The surface we will be looking at lies on an Hpt domain-containing protein from Paracoccaceae. It is built almost entirely from helices, and it mixes nonpolar side chains with polar and charged ones, many of them glutamates.

Here is the target: MDWTRIEELRDEVGDEALEEILEVFISEIDDFIDTLNARDSVASLAGDLHFLRGAALNIGFQALAEACQSGESMAKAGQGADVDLTAIVARYGECRAELATRHAIH

And here is the starting design, a minibinder of 85 residues: SEEEAEEEIEEILREILTLVREIFKKIREMEGGGTPRRLARKAIFWAFVLYEDAEDGDPDPEEVLEELEEILDELEEILEELEEQ

Here is the predicted structure of the unmutated complex.
């Protein structure tokens, strides 16, 4: 986790909205991960991982962002079939669990 | 100019965040979220993702501003609908 980014986000949105914004990102990322797992669409994988990296960076999910960047680079190099989506989901799970130690997320 | 567009992006993001807080406050007082809550959450998510892309320097700041203005308009419409209920 990048906890400095969480504090920046708190400064941007205020204490009252921080938890709601975190829940928004978790909900959207959960939905996106489900779509990503449901079908292997190699043609769109680089764009999908670029999008997920941006979402991860916004809420300080550093390990997820790094995994997405590596996968995006692989997909752009024509190696999309070799991208380890299971590892990406595992990094998300680790970040999500770490966030839950300090913030109430559902 | 690009510099003016970047300053406008920061201002419009603040306006979007203000509307977000107002919308969530109203939705929190309601039972169930419904379509307005889902639309507001997606608009907020996209606003933050678009801002991240602008900081990376990949997209044209004027293009980002146009997208954010559309999101602001959508959020204003959602708030008006909630206030009429």

All the structures and binding changes I describe are a computational model's predictions, and none was observed. At each step, a script made changes to the binder that was best so far, which I'll call the working design.

We began with phenylalanine in place of Leu17, in the binder's first helix, and isoleucine in place of Val49, in its second. The starting design had no reliable placement on the target, so neither old residue had known partners. Our calculations indicated that the changes favored complex formation, and the variant became the working design. Phe17 lay against the target's Glu12, and Ile49 against its Phe51 and Ala55. The added nonpolar surface may have helped seat the binder, though neither change was tried alone.

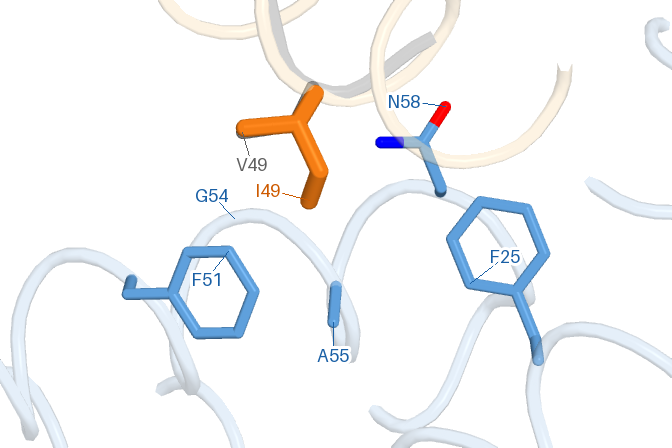
Isoleucine in place of Val49, near the target's Phe51 and Ala55, with the old side chain gray, the new one orange and target residues blue. In every panel, a dashed line is a polar contact in that particular model; the discussion ignores those that don't recur across predictions.

Next came histidine in place of Phe24, which rested on the target's Ala17, Glu20 and Ile21, and asparagine in place of Arg37, which formed a salt bridge with its Glu20. Of the two, the working design was the better predicted binder. The variant could not be placed with confidence. Losing a nonpolar ring and a positive charge around the same glutamate was a plausible cause.

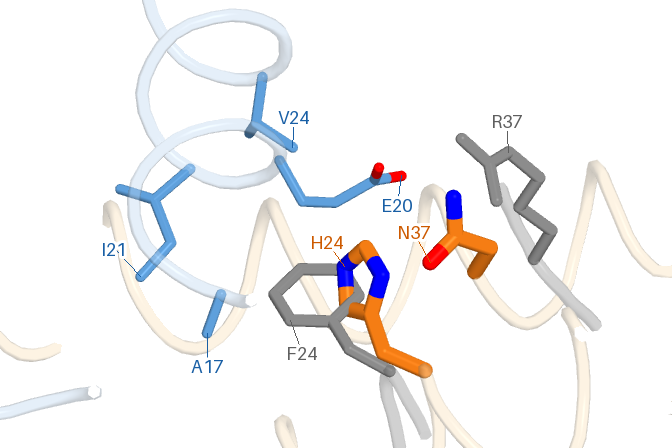
Histidine in place of Phe24 and asparagine in place of Arg37, laid onto the earlier design's pose beside the target's Ala17, Glu20, Ile21 and Val24.

The third step put lysine in place of Arg41, which paired with the target's Glu20 and leaned on its Val24. It also put methionine in place of Phe48, which sat among the target's Leu9, Ile21, Phe25 and Asn58, with a backbone hydrogen bond to that asparagine. With these in place, the target was predicted to be engaged about as well as before, and the working design stayed. Lys41 kept the old partners and added the target's Glu23, while Met48 reproduced the ring's contacts, although the binder's Phe24 left the target's Ile21. Preserving charge at one site and nonpolar bulk at the other apparently sufficed.

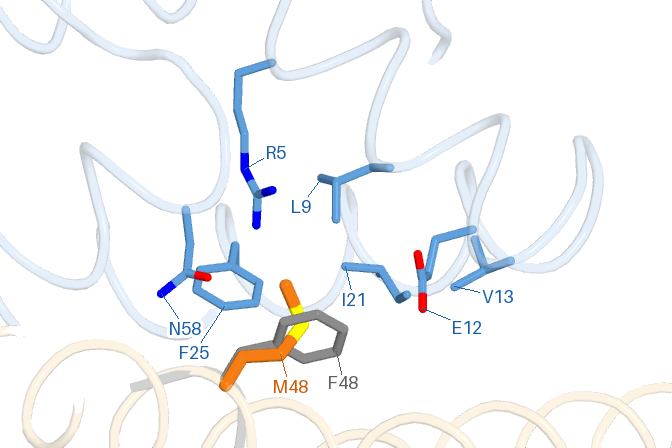
Methionine in place of Phe48, among target residues including Leu9, Ile21, Phe25 and Asn58.

Then we had arginine in place of Glu6, and lysine in place of both Arg21 and Trp46. Glu6 had no lasting target contact, Arg21 touched the target's Val13 and hydrogen-bonded to its Glu12 backbone, and Trp46 lay on its Phe51. The calculations indicated that this set favored the complex, and all three were carried forward. Lys21 kept only Val13, and neither Arg6 nor Lys46 held on to the target, so the contacts did not explain the gain. A less negative binder may have suited this acidic surface.

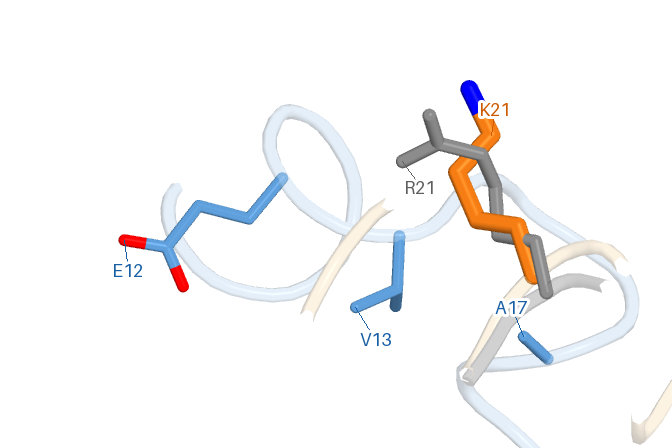
Lysine in place of Arg21, with the target's Glu12, Val13 and Ala17.

The fifth step combined lysine in place of Arg41, isoleucine in place of Phe45 and alanine in place of Ile49. Arg41 still met the target's Glu20 and Val24. Phe45 spread across its Val24, Phe25, Glu28, Phe51 and Ala55, sharing the last two with Ile49. Of the two designs, the working one was by far the better predicted binder. The variant had no dependable pose, probably because shrinking two side chains a helical turn apart left a nonpolar patch poorly covered.

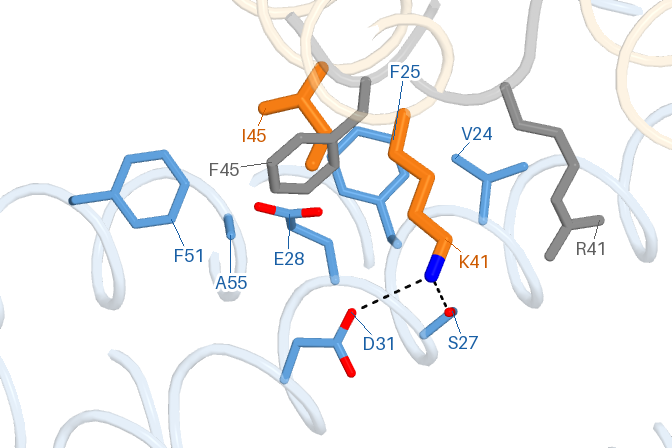
Isoleucine in place of Phe45 and lysine in place of Arg41, with target residues including Val24, Phe25, Glu28 and Phe51.

After that came tyrosine in place of Phe45, on that same patch, and isoleucine in place of Glu52, which lay against the target's Gly54, Leu57 and Asn58. With this pair in place, the modelled binder engaged the target less well. Both new residues kept the old partners, though the binder's Phe24 slipped off the target's Ile21. The contacts gave no clear reason, but tyrosine's hydroxyl may have been awkward in a largely nonpolar site.

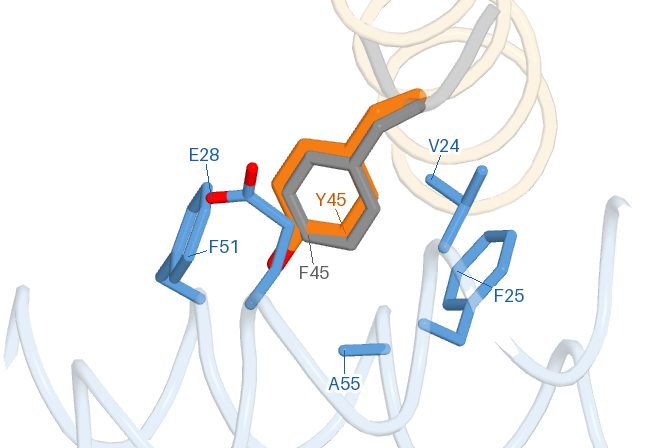
Tyrosine in place of Phe45, with the target's Val24, Phe25, Glu28, Phe51 and Ala55.

Step seven put phenylalanine in place of Arg28, which touched the target's Glu16 and hydrogen-bonded to its backbone, and valine in place of the broadly packed Phe45. Our calculations indicated that these changes disfavored complex formation. Phe28 only grazed the target's Glu20. Val45 no longer reached its Val24 or Ala55, although the binder's Ile49 picked up its Gly54. A ring cannot replace arginine's hydrogen bonding, and valine covers less surface than phenylalanine, so either change could have contributed.

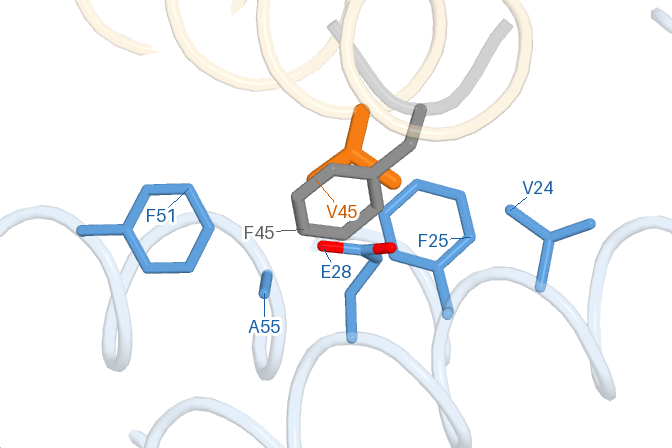
Valine in place of Phe45, with the target's Val24, Phe25, Glu28, Phe51 and Ala55.

We then had arginine in place of Lys21, tryptophan in place of Phe45 and valine in place of Asp53. Lys21 rested on the target's Val13, Phe45 covered the patch around its Phe25, and Asp53 brushed its His50. The better predicted binder, by a wide margin, was the working design. No trustworthy pose emerged for the variant. Arginine had been accommodated at 21 earlier, so suspicion fell on the bulky tryptophan or on Val53.

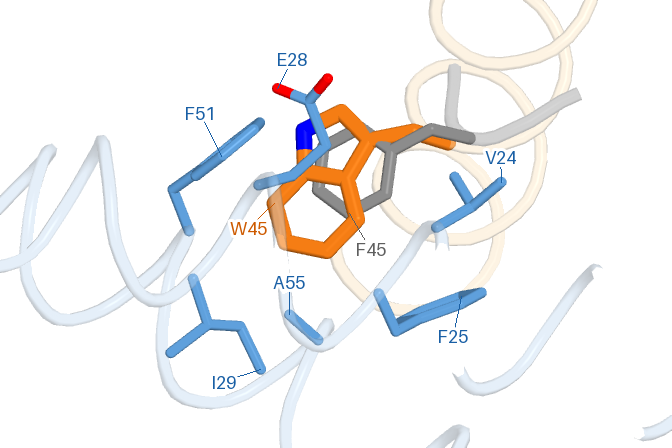
Tryptophan in place of Phe45, with target residues including Val24, Phe25, Ile29 and Phe51.

The ninth step brought together lysine in place of Arg41, methionine in place of Phe48 and valine in place of Ile49. The old residues lay, respectively, by the target's Glu20 and Val24, in the hollow around its Leu9 and Ile21, and on its Phe51 and Ala55. With all three in place, predicted engagement was about the same, and none was kept. Lys41 paired with the target's Glu20 and Glu23, Met48 filled the hollow, and Val49 retained Phe51 but lost Ala55. The binder's Phe17 gained the target's Val13 while its Phe24 lost Ile21, so small gains and losses may have cancelled.

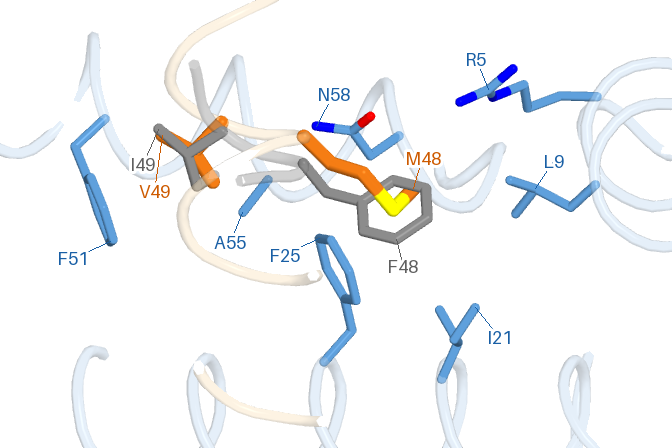
Methionine in place of Phe48 and valine in place of Ile49, with target residues including Leu9, Ile21, Phe25 and Phe51.

Next was leucine in place of Lys42, which formed a salt bridge with the target's Glu28, along with asparagine in place of Phe48, the occupant of that hollow. The calculations indicated that the pair strongly disfavored the complex. The variant's position became uncertain. Presumably both sites were mismatched, since leucine offers a glutamate no opposite charge and asparagine is short and polar for a greasy cavity.

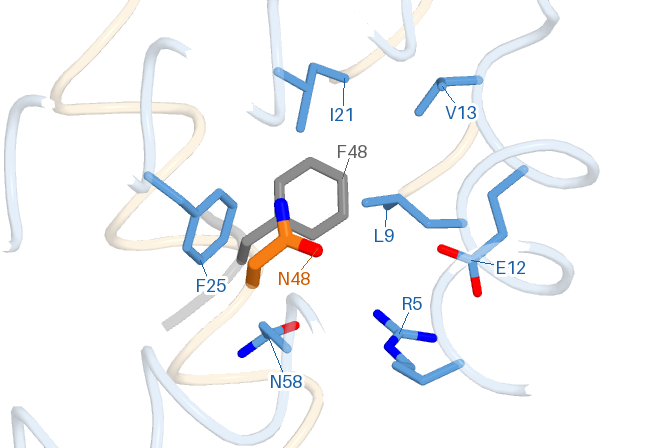
Asparagine in place of Phe48, with target residues including Leu9, Ile21, Phe25 and Asn58.

Step eleven put methionine in place of Phe48, in the hollow, and histidine in place of Glu52, which touched the target's Gly54, Leu57 and Asn58. Of the two designs, the variant was much the better predicted binder, and it became the working design. Met48 preserved the ring's contacts, and His52 lay on the target's Gly54 and Leu57. The binder's Phe17, Phe24 and Arg37 gained packing against the target's Val13, Glu16 and Glu20, respectively, while Phe24 lost Ile21 and Phe45 lost Ala55. Methionine had appeared in two neutral variants, which pointed toward histidine or the combination, perhaps through shedding a negative charge. Neither change was isolated.

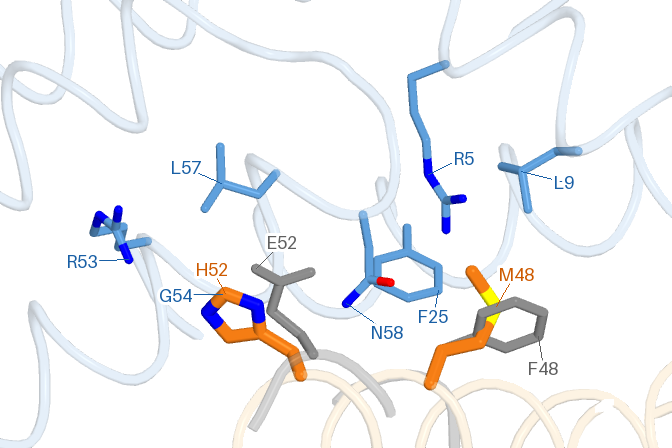
Methionine in place of Phe48 and histidine in place of Glu52, with target residues including Leu9, Phe25, Gly54 and Leu57.

Then came valine in place of Ile49, still on the target's Phe51 and Ala55, and tyrosine in place of Asp58, a binder loop residue hydrogen-bonded to the target's His50. With these in place, the target was predicted to be engaged far less well. Val49 merely skimmed the target's Asn58, Tyr58 found no stable partner, and the binder's Phe24 and Arg37 lost their recently gained packing. Valine had been tolerated in step nine, so the missing hydrogen bond may have mattered, though the surrounding design also differed.

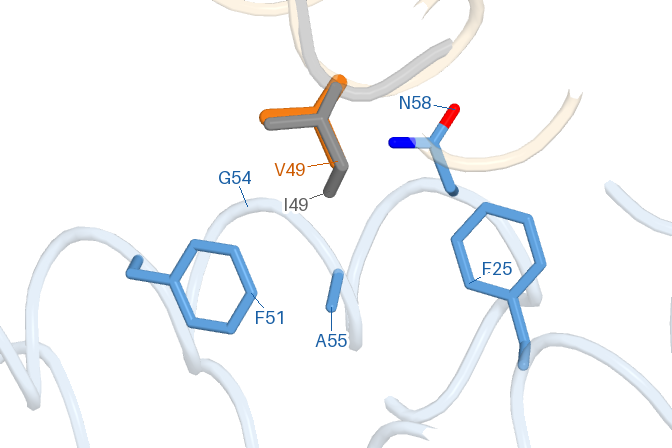
Valine in place of Ile49, with the target's Phe25, Phe51, Gly54, Ala55 and Asn58.

The thirteenth step put lysine in place of Arg37, now paired with the target's Glu20 and Glu23, and proline in place of Phe45, on its Val24, Phe25, Glu28 and Phe51. Our calculations indicated that this greatly disfavored complex formation. Lys37 made no persistent contact, and Pro45 lost Phe51. The binder's Phe24 left the target's Glu16 and Ala17, and new contacts elsewhere, including a salt bridge from the binder's Arg28 to Glu20, did not compensate. Proline covers little surface and probably also strained the helix.

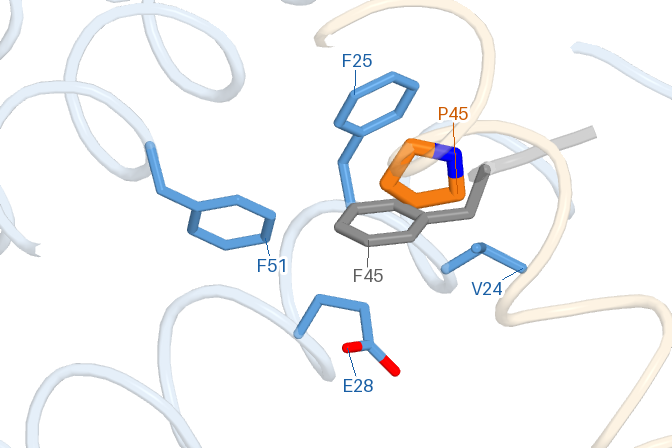
Proline in place of Phe45, with the target's Val24, Phe25, Glu28 and Phe51.

We moved on to leucine in place of Met30, which had no regular target contact, and lysine in place of Arg41, which bridged the target's Glu20 and Glu23 and packed against its Glu23 and Val24. The better predicted binder was the working design. Leu30 stayed clear of the target, while Lys41 kept both salt bridges but lost the packing on Glu23. Arginine's broader tip may have fitted this design better, although lysine had been tolerated in earlier ones.

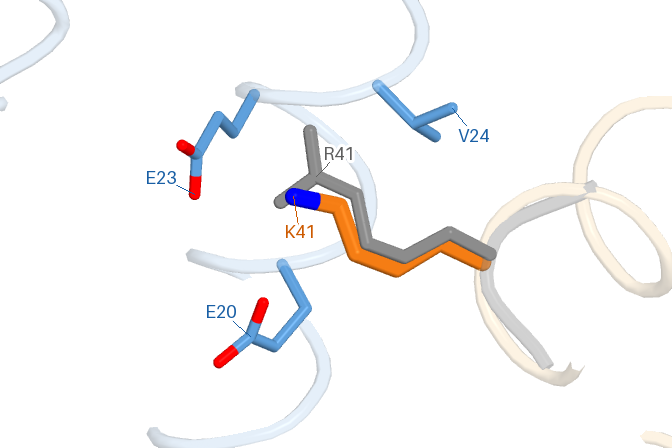
Lysine in place of Arg41, with the target's Glu20, Glu23 and Val24.

The following step paired lysine in place of Arg41, at those same glutamates, with glutamine in place of Glu22, which did not steadily touch the target. With this pair in place, modelled engagement was worse. Gln22 made no lasting contact, Lys41 kept the target's Glu23 and Val24 but lost Glu20, and the binder's Phe24 came off the target's Glu16. Two setbacks sharing one change suggested, without proving, that this design preferred arginine at 41.

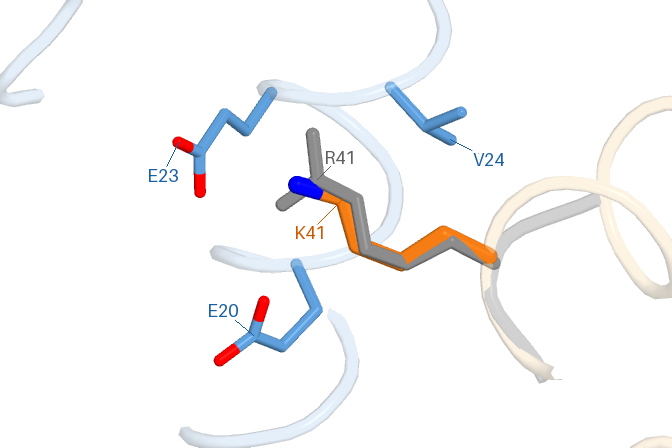
Lysine in place of Arg41, beside the target's Glu20, Glu23 and Val24.

Step sixteen put tyrosine in place of Arg41, the partner of the target's Glu20 and Glu23, and tryptophan in place of Phe45, on its Phe25 patch. The calculations indicated that these changes heavily disfavored the complex. The variant could not be reliably positioned. Tyrosine cannot form salt bridges, and tryptophan, as in step eight, may have been too large.

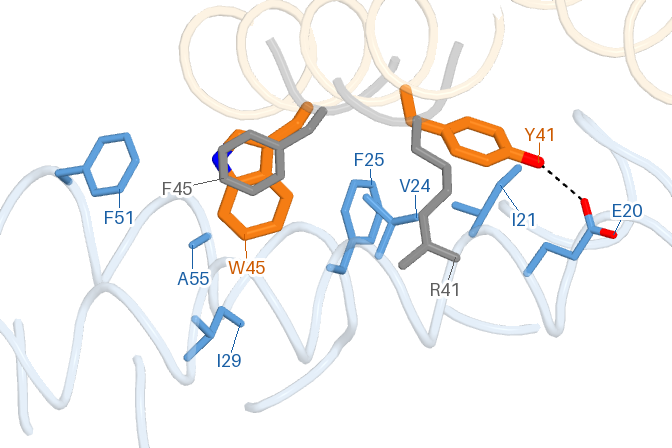
Tryptophan in place of Phe45 and tyrosine in place of Arg41, with target residues including Glu20, Val24, Phe25 and Phe51.

Then we had valine in place of Ile12, which had no sustained target contact, and isoleucine in place of Val20, which just reached the target's Ala17. Of the two designs, the working one was the far better predicted binder. Val12 remained out of contact and Ile20 still only grazed Ala17, so the interface did not explain the drop. Packing within the binder may have been disturbed.

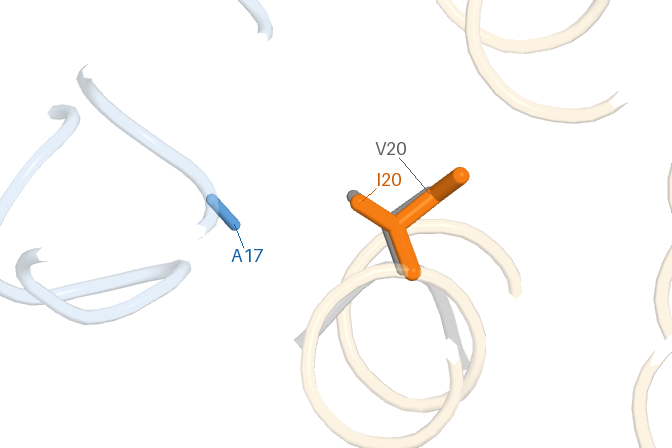
Isoleucine in place of Val20, near the target's Ala17.

Step eighteen brought histidine in place of Phe17, arginine in place of Lys25 and asparagine in place of Asp53. Phe17 lay on the target's Glu12 and Val13, while Lys25 and Asp53 lightly touched its Glu16 and His50, respectively. With these in place, the target was predicted to be engaged much more poorly. His17 scarcely met Val13, and the other two lost contact. The binder's Lys21, Phe24 and Arg37 also lost packing, despite gains at its Phe45, Ile49 and His52. A smaller, more polar ring may have loosened the first helix's hold.

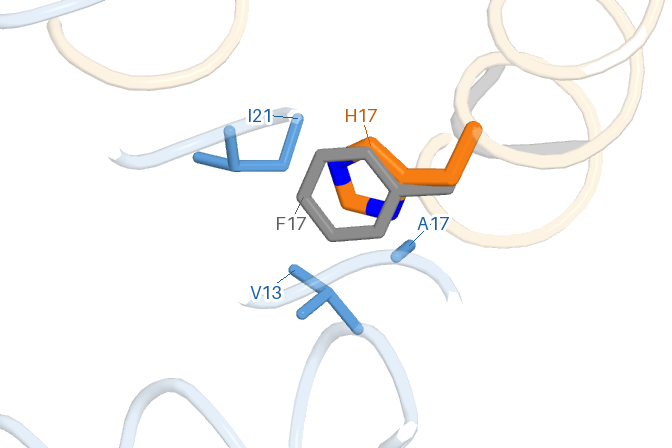
Histidine in place of Phe17, with the old binder laid onto the new pose, near the target's Val13, Ala17 and Ile21.

The best design overall was therefore the one from step eleven, carrying Arg6, Phe17, Lys21, Lys46, Met48, Ile49 and His52. It was predicted to bind far better than the start, with a confidently modelled interface.

Here is its sequence: SEEEAREEIEEILREIFTLVKEIFKKIREMEGGGTPRRLARKAIFKAMILYHDAEDGDPDPEEVLEELEEILDELEEILEELEEQ

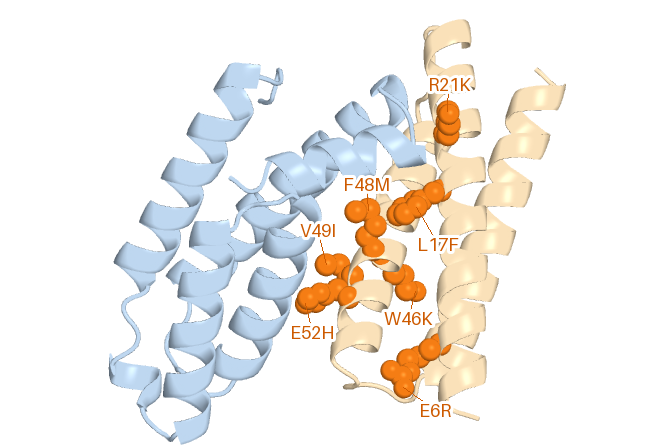
The whole final complex, with the target pale blue, the binder pale orange and the side chains that differ from the start as orange spheres.

So what did this target want? Bearing in mind that changes always came in groups, the predictions favored a nonpolar center on the binder's second helix. That meant phenylalanine at 45 over the target's Val24, Phe25 and Phe51, methionine or phenylalanine at 48 in the hollow by its Leu9 and Ile21, and isoleucines at 44 and 49. Beside these, they favored histidine at 52 against the target's Gly54 and Leu57, and aspartate at 58 for its His50.

Along the acidic edge, the predictions favored arginines at 37 and 41 for the target's Glu20 and Glu23, and lysine at 42 for its Glu28. On the binder's first helix, they favored phenylalanines at 17 and 24, with Lys21 and Arg28 alongside, covering the target's surface from Glu12 to Glu20. They argued against every replacement tried at 45, against polar residues at 17, 24 or 48, and against removing the positive charges facing the glutamates. Even conservative swaps with little target contact, like those at 12 and 20, could carry a large predicted cost.